# Designing a minibinder for a DUF2017 family protein

The target is a DUF2017 family protein from Microbacterium, possibly a single domain of it. Its site spans helices and loops, mixing hydrophobic patches with charged side chains.

Target sequence: MELAEGEADYLTELLEQYRELVVSAPHHDPAVARLSPDAYPDDAEASAEFRRLTSDEVSERRFADLDVVLDLLRSRPSTASPGTPVTLRLDPVGQSAWLRALAGLRLVLATRIGIDDENPEAPGDPRYDVYEWLGYRQEMLLRSLEA

Starting 64-residue binder: MDIVFFIVRHLSKYMSEQSIVKLLKRMGASEKEVNVGIALYAKANFLTEEEYEKPYEFYLKKYR

The predicted pose of the binder on its target:
């Protein structure tokens, strides 16, 4: 996976913020709700049961993926020339961690922008360009697994 | 397996949430069923095969 140096820095910052969100899980943050939505919005007890049945290890697995991804970004050559692409070599574990991390980051970013099934796009918003760029990176990574 | 769980479990890593919702609606899922799909999508890539069993049984008991 190749990134411009500025892209790698920006992505590191976004992933660090996302990791902090997953760790602290502030109940008033709508992005926390997007990562664990009410499966049964008209039945709070059913939604709590769904969370209980699906939550014990998901947060830990999110943390583990983010640790893998951030370690890869932080270990990139710090002396690389400006404008030189950053190349990340990914084994199968790293590839899967990246796919899951980008998917979760996109859900958080969608929440911040106001993207949902009724508002599927926000053309002209710079944050939407980032959201689309992350989707492109996911697609490229998925295609490399099929090759 | 019910269409909601089948689609989300197998397609979530290939499709955005919005695309999954559109597909579920096209396949005839109700608004209530789509909500289960959205909640499942958020976690789907982290669940093992066995970890789907209990939420699926609960879903069937509630809606089927």
């Amino acid at each position: 996976m190749e990134l411009a140096e500025g892209e790698a820095d920006y992505l590191t910052e976004l992933l660090e913020q996302y990791r902090e969100l997953v760790v602290s899980a502030p109940h008033h943050d709508p992005a926390v709700a997007r990562l664990s939505p009410d499966a049964y919005p008209d039945d709070a007890e059913a939604s709590a049961e769904f969370r209980r049945l699906t939550s014990d290890e998901v947060s830990e697995r999110r943390f583990a993926d983010l640790d893998v991804v951030l370690d890869l970004l932080r270990s990139r050559p710090s002396t690389a020339s400006p404008g030189t692409p950053v190349t990340l070599r990914l084994d199968p574990v790293g590839q899967s961690a990246w796919l899951r991390a980008l998917a979760g980051l996109r859900l958080v970013l969608a929440t911040r922008i106001g993207i949902d099934d009724e508002n599927p796009e926000a053309p002209g918003d710079p944050r939407y360009d980032v959201y689309e760029w992350l989707g492109y990176r996911q697609e490229m990574l998925l295609r490399s697994l099929e090759a | 397996m019910d269409i909601v769980f089948f689609i989300v479990r197998h397609l979530s890593k290939y499709m955005s949430e919005q695309s999954i919702v559109k597909l579920l609606k096209r396949m005839g899922a109700s608004e209530k069923e789509v909500n289960v799909g959205i909640a499942l999508y958020a976690k789907a890539n982290f669940l093992t095969e066995e970890e789907y069993e209990k939420p699926y049984e609960f879903y069937l008991k509630k809606y089927r």

Binder helices 3 and 4 cover target Pro37, Tyr40, Phe50 and Leu53, while helix 2 reaches target Arg34 and Asp117. All structures and outcomes here are computed rather than measured. Each variant carries mutations in the template, the best binder so far.

## p.Val36Pro/p.Ile38His/p.Phe58Tyr

Binder Val36 shares a backbone hydrogen bond with target Ala39, Ile38 grazes target Pro37, and Phe58 lies against target Tyr40 and Leu53. The variant is predicted to bind far worse. No reliable pose emerges; proline, lacking an amide hydrogen, may disrupt helix 3.

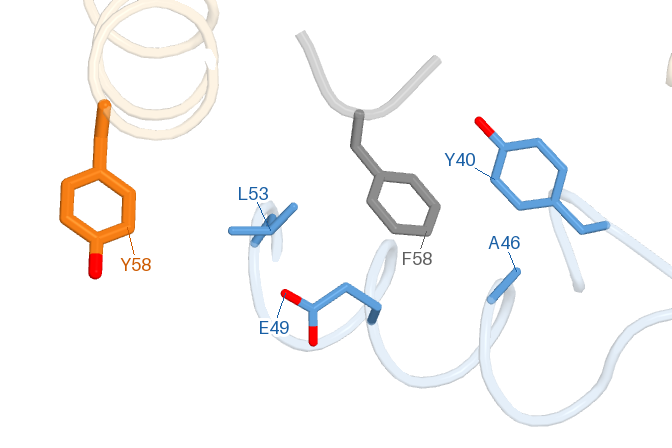
Overlay of p.Phe58Tyr near target Tyr40 and Leu53, with the old side chain gray, the new orange and target residues blue. Here and below, any dashes link polar atoms that lie close in one sampled model; a bond that most other predictions lack is treated as absent in the text.

## p.Val21Thr/p.Asn35Asp

Binder Val21 touches target Asp117, and Asn35 touches target Pro41. Introducing these mutations sharply decreases predicted affinity. The binder's placement becomes uncertain, perhaps because the added carboxylate faces an acidic target loop.

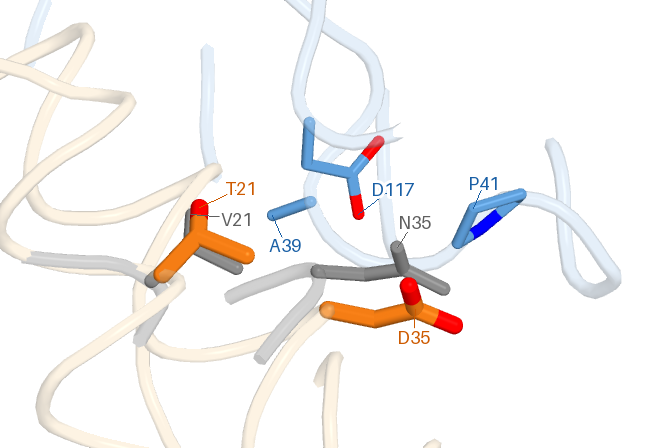
Overlay of p.Val21Thr/p.Asn35Asp near target Pro41 and Asp117.

## p.Leu40Val/p.Ala42Ser/p.Asn45Glu

Binder Leu40 meets target Phe50, Ala42 meets target Leu35 and Pro37, and Asn45 meets target Arg100. With these mutations, modelled binding is much weaker than the template's. No dependable complex results; valine and serine may destabilize helix 3.

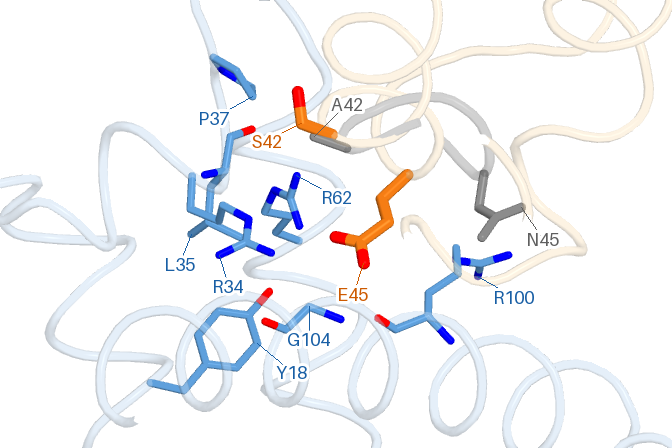
Overlay of p.Ala42Ser/p.Asn45Glu near target Leu35, Pro37 and Arg100.

## p.Glu51Asn/p.Pro55Val

In binder helix 4, Glu51 pairs with target Arg61 but sits near target Glu57, while Pro55 rests on target Phe50 and Thr54. Against the template, predicted binding is judged better, and both mutations carry forward.

Asn51 hydrogen-bonds to the backbone of target Leu53, Val55 covers target Phe50 and Leu53, and binder Leu47 now reaches target Thr54. Relieved charge repulsion, improved packing or both may be responsible.

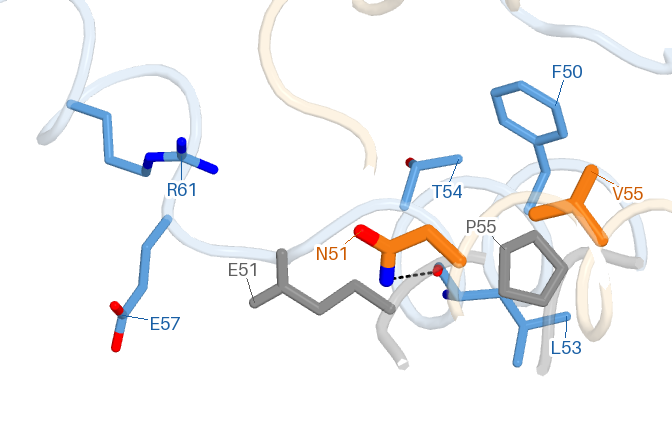
The p.Glu51Asn/p.Pro55Val mutations beside target Phe50, Leu53 and Glu57.

## p.Lys13Leu/p.Lys54Leu/p.Phe58His

Binder Lys13 touches target Leu142, while Lys54 and Phe58 share target Leu53. The modelled interaction suffers greatly. No trustworthy pose remains; the smaller, more polar histidine may fill phenylalanine's place poorly.

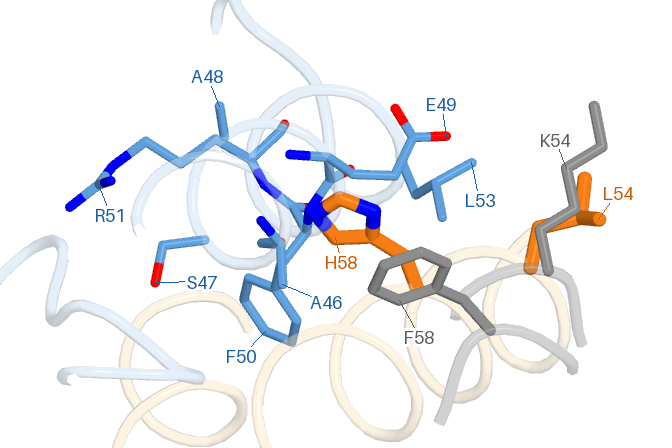
Overlay of p.Lys54Leu/p.Phe58His near target Glu49 and Leu53.

## p.Glu17Ser/p.Ile38Ala/p.Leu47Asn

Binder Glu17 forms a salt bridge with target Arg34, while Ile38 and Leu47 contact target Pro37 and Thr54, respectively. The predicted outcome is a large loss relative to the template. The pose is unresolved, but the replacements plausibly sacrifice both charge pairing and hydrophobic contact.

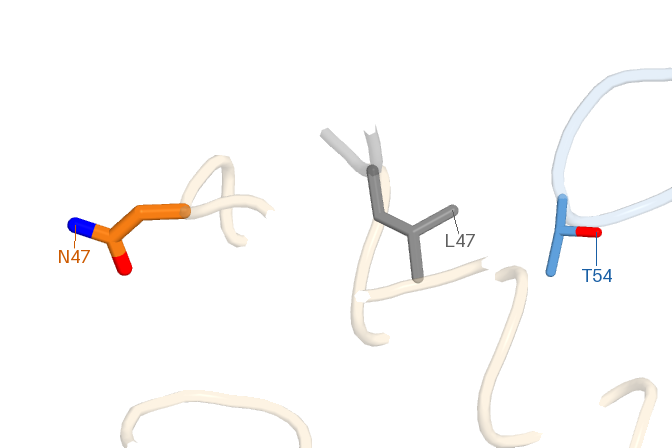
Overlay of p.Leu47Asn near target Thr54.

## p.Ala42Met/p.Phe58Asp/p.Tyr59Leu

Binder Ala42 nestles against target Leu35 and Pro37, Phe58 adjoins target Glu49, and Tyr59 brushes target Tyr40. The variant is expected to bind far worse. It cannot be placed reliably; methionine may crowd the target, and aspartate may repel target Glu49.

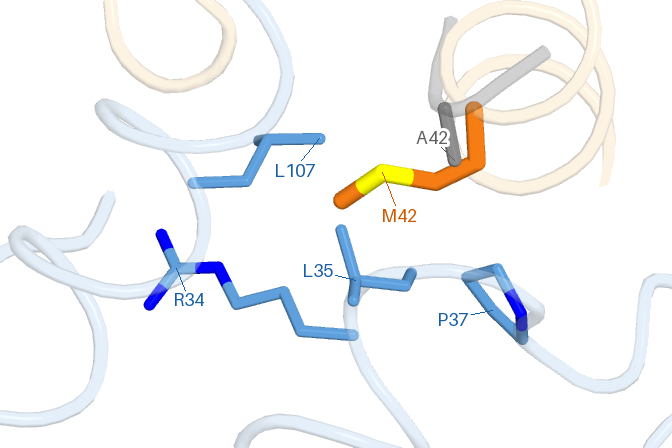
Overlay of p.Ala42Met near target Leu35 and Pro37.

## p.Ile38Leu/p.Leu40Phe

In binder helix 3, Ile38 rests on target Pro37 and Leu40 on target Phe50. Introducing these mutations greatly decreases computed affinity. Both replacements only skim their partners, and binder Lys13 and Asn51 lose contacts. Shape seems to matter here beyond hydrophobicity.

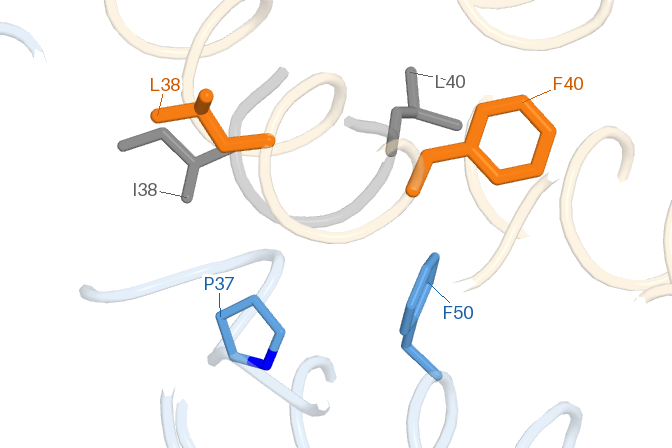
The p.Ile38Leu/p.Leu40Phe mutations beside target Pro37 and Phe50.

## p.Glu17Ile/p.Lys43Leu

Binder Glu17 pairs with target Arg34, and Lys43 hydrogen-bonds to target Thr54. With these mutations, predicted binding is weaker than the template's. Ile17 retains contact with target Leu107, and Leu43 meets target Phe50 and Val58, but both polar links vanish. New hydrogen bonds to target Glu57 apparently cannot offset this and the reduced packing along helix 3.

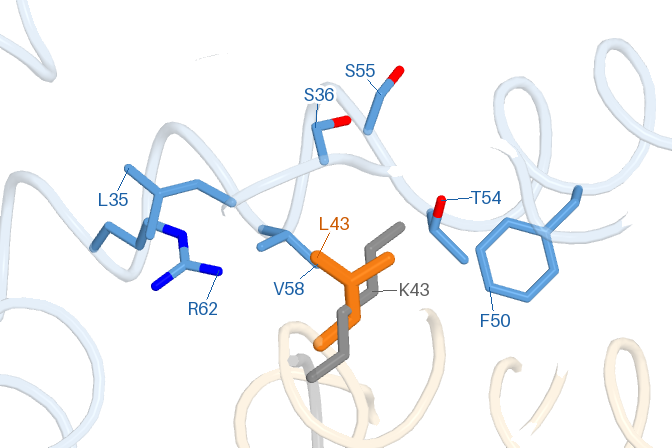
The p.Lys43Leu mutation among target Phe50, Thr54 and Val58.

## p.Gln18Phe/p.Ala42Gln

Binder Gln18 hydrogen-bonds to target Tyr131 and the backbone of target Pro120; Ala42 abuts target Pro37. The predicted interaction suffers severely. No convincing pose appears. Phenylalanine's side chain cannot make those bonds, and glutamine may be too large at position 42.

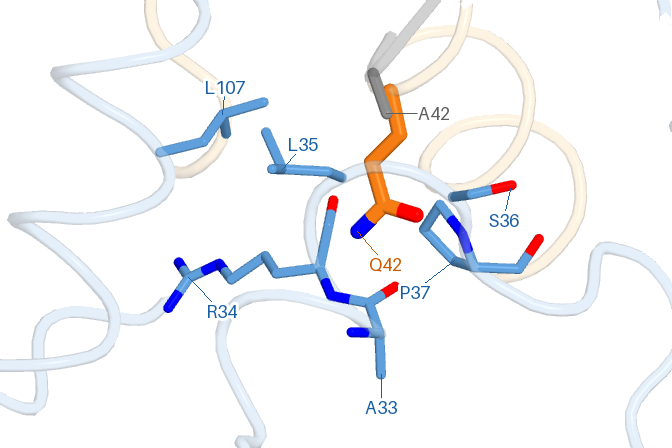
Overlay of p.Ala42Gln near target Leu35 and Pro37.

## p.Lys25Ile/p.Ile38Lys/p.Lys43Leu

Binder Lys25 pairs with target Asp117, Ile38 touches target Pro37, and Lys43 bonds to target Thr54. The computed outcome is a loss against the template. Lys38 takes over the salt bridge as Ile25 disengages. Again, Leu43 lacks the hydrogen bond and binder Leu40 leaves target Phe50, suggesting that leucine suits position 43 poorly.

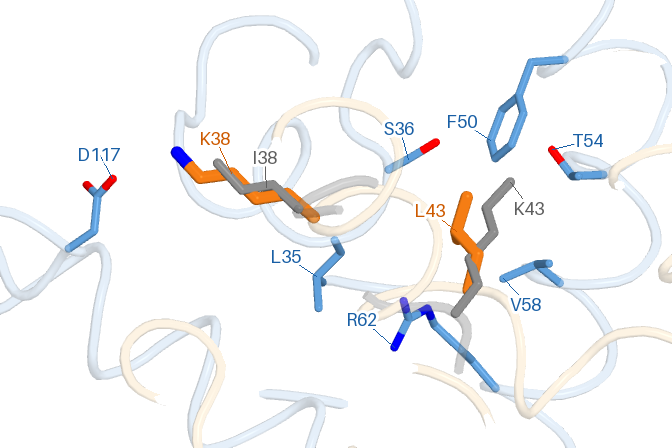
The p.Ile38Lys/p.Lys43Leu mutations beside target Phe50, Thr54 and Asp117.

## p.Val36Ala/p.Tyr41Thr/p.Lys62Gln

Binder Val36 touches target Tyr40, Tyr41 covers target Leu107, and Lys62 forms a salt bridge with target Asp43. The variant is predicted to bind far worse. It adopts a different pose in which none of the replacements keeps a stable contact, perhaps because several anchors disappear together.

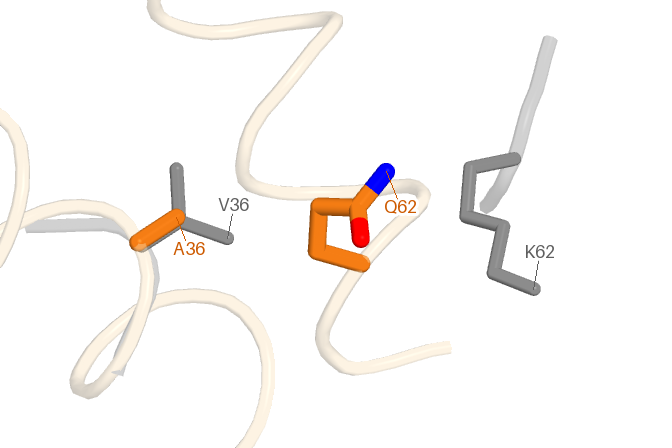
The p.Val36Ala/p.Lys62Gln mutations, with the template laid onto the variant's pose.

## p.Ala42Val/p.Leu47Asn/p.Tyr63Leu

Binder Ala42, Leu47 and Tyr63 contact target Pro37, Thr54 and Tyr40, respectively. Introducing these mutations steeply decreases predicted affinity. The pose is uncertain; crowding by branched valine or lost packing at the other positions could contribute.

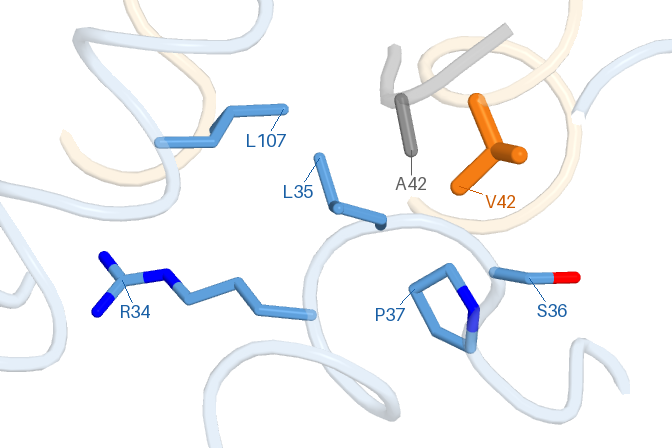
Overlay of p.Ala42Val near target Leu35 and Pro37.

## p.Tyr41Ile/p.Tyr59Asn

Binder Tyr41 lies on target Leu107, while Tyr59 scarcely reaches target Tyr40. With these mutations, modelled binding is much weaker than the template's. Ile41 keeps its partner and Asn59 hydrogen-bonds to target Tyr40, though binder Lys13 leaves target Leu142. These contacts do not explain so large a loss.

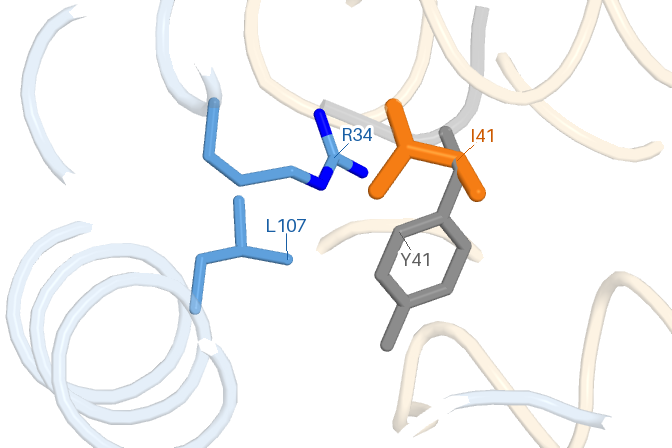
The p.Tyr41Ile mutation beside target Arg34 and Leu107.

## p.Lys43Arg/p.Phe46Tyr/p.Lys54Leu

Binder Lys43 contacts target Ser36, Thr54 and Val58. In the following loop, Phe46 sits among target Val58, Arg61, Arg62 and Arg100, while Lys54 in helix 4 touches target Leu53. Against the template, predicted binding is judged better, and all three mutations carry forward.

Arg43 hydrogen-bonds to target Ser36 and the backbone of target Pro37, despite the nearby positive charge of target Arg51. Tyr46 preserves the ring's packing and adds a hydrogen bond to target Asp65, while Leu54 gives target Leu53 a nonpolar neighbor. Any of these could contribute.

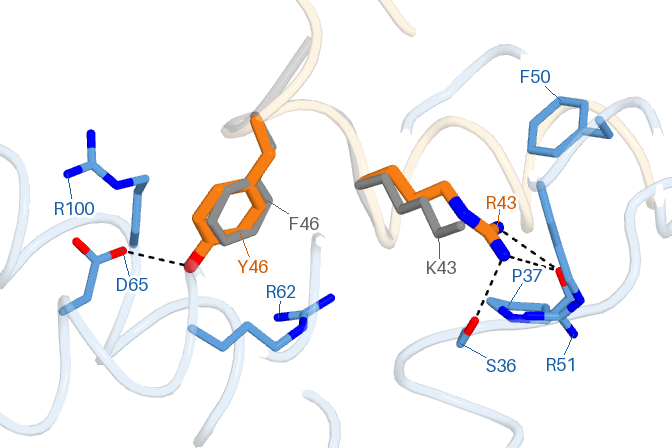
The p.Lys43Arg/p.Phe46Tyr mutations among target Ser36, Pro37 and Asp65.

## p.Asn45Gln/p.Tyr46Gln

Binder Asn45 touches target Arg100, and Tyr46 lies among the target's arginines, bonded to target Asp65. The modelled interaction suffers greatly. No reliable arrangement is found, possibly because glutamine cannot replace the ring's broad packing surface.

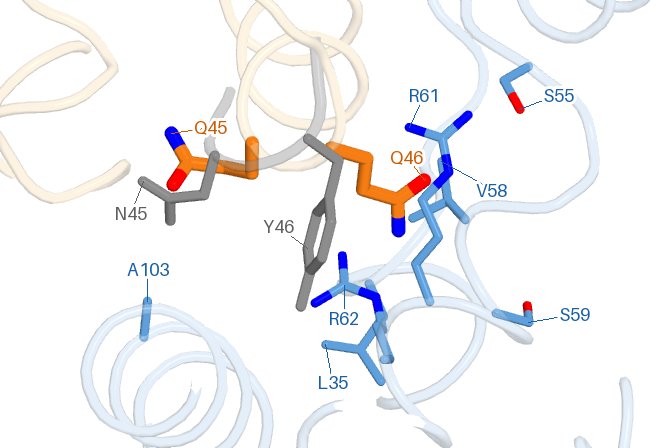
Overlay of p.Asn45Gln/p.Tyr46Gln near target Val58, Arg61 and Arg62.

## p.Asn35Gly/p.Asn51Val

Binder Asn35 touches target Pro41, and Asn51 bonds to the backbone of target Leu53. The predicted outcome is a large loss relative to the template. Gly35 only grazes the target, Val51 meets target Thr54 and Glu57 without that hydrogen bond, and binder Tyr46 loses its bond to target Asp65. These losses, perhaps with glycine loosening helix 3, seem to outweigh contacts gained elsewhere.

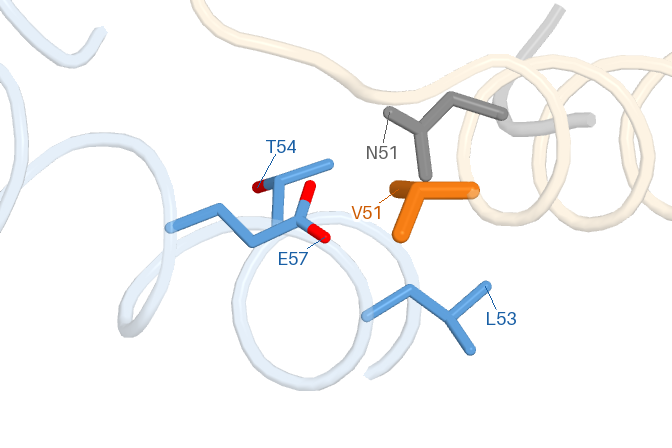
The p.Asn51Val mutation beside target Leu53, Thr54 and Glu57.

## What this target wants from a binder

The best design overall carries p.Lys43Arg/p.Phe46Tyr/p.Glu51Asn/p.Lys54Leu/p.Pro55Val. It is predicted to bind better than the starting binder, with a confidently modelled interface.

Final sequence: MDIVFFIVRHLSKYMSEQSIVKLLKRMGASEKEVNVGIALYARANYLTEENYELVYEFYLKKYR

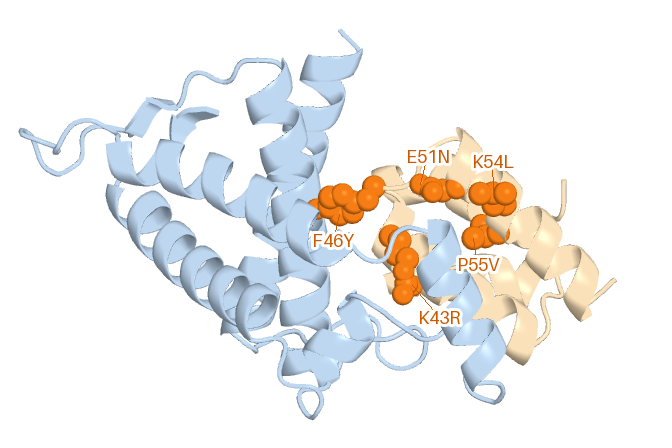
The final complex, with the target pale blue, the binder pale orange and mutated side chains as orange spheres.

Because mutations always come in groups, individual preferences are inferences. In binder helix 3, the predictions favor small Ala42 and aliphatic Ile38 and Leu40 against target Pro37 and Phe50, with a long hydrogen-bond donor at position 43. Loop position 46 suits an aromatic ring, with tyrosine also reaching target Asp65. Helix 4 suits neutral, polar Asn51 and hydrophobic Leu54, Val55 and Phe58 around target Leu53.

The predictions also favor keeping binder Tyr41, the hydrogen bonds of Gln18, and the salt bridges from Glu17, Lys25 and Lys62 to target Arg34, Asp117 and Asp43, respectively. They disfavor combinations that enlarge binder Ala42, put proline or glycine in helix 3, or exchange hydrogen-bonding contacts for purely hydrophobic ones.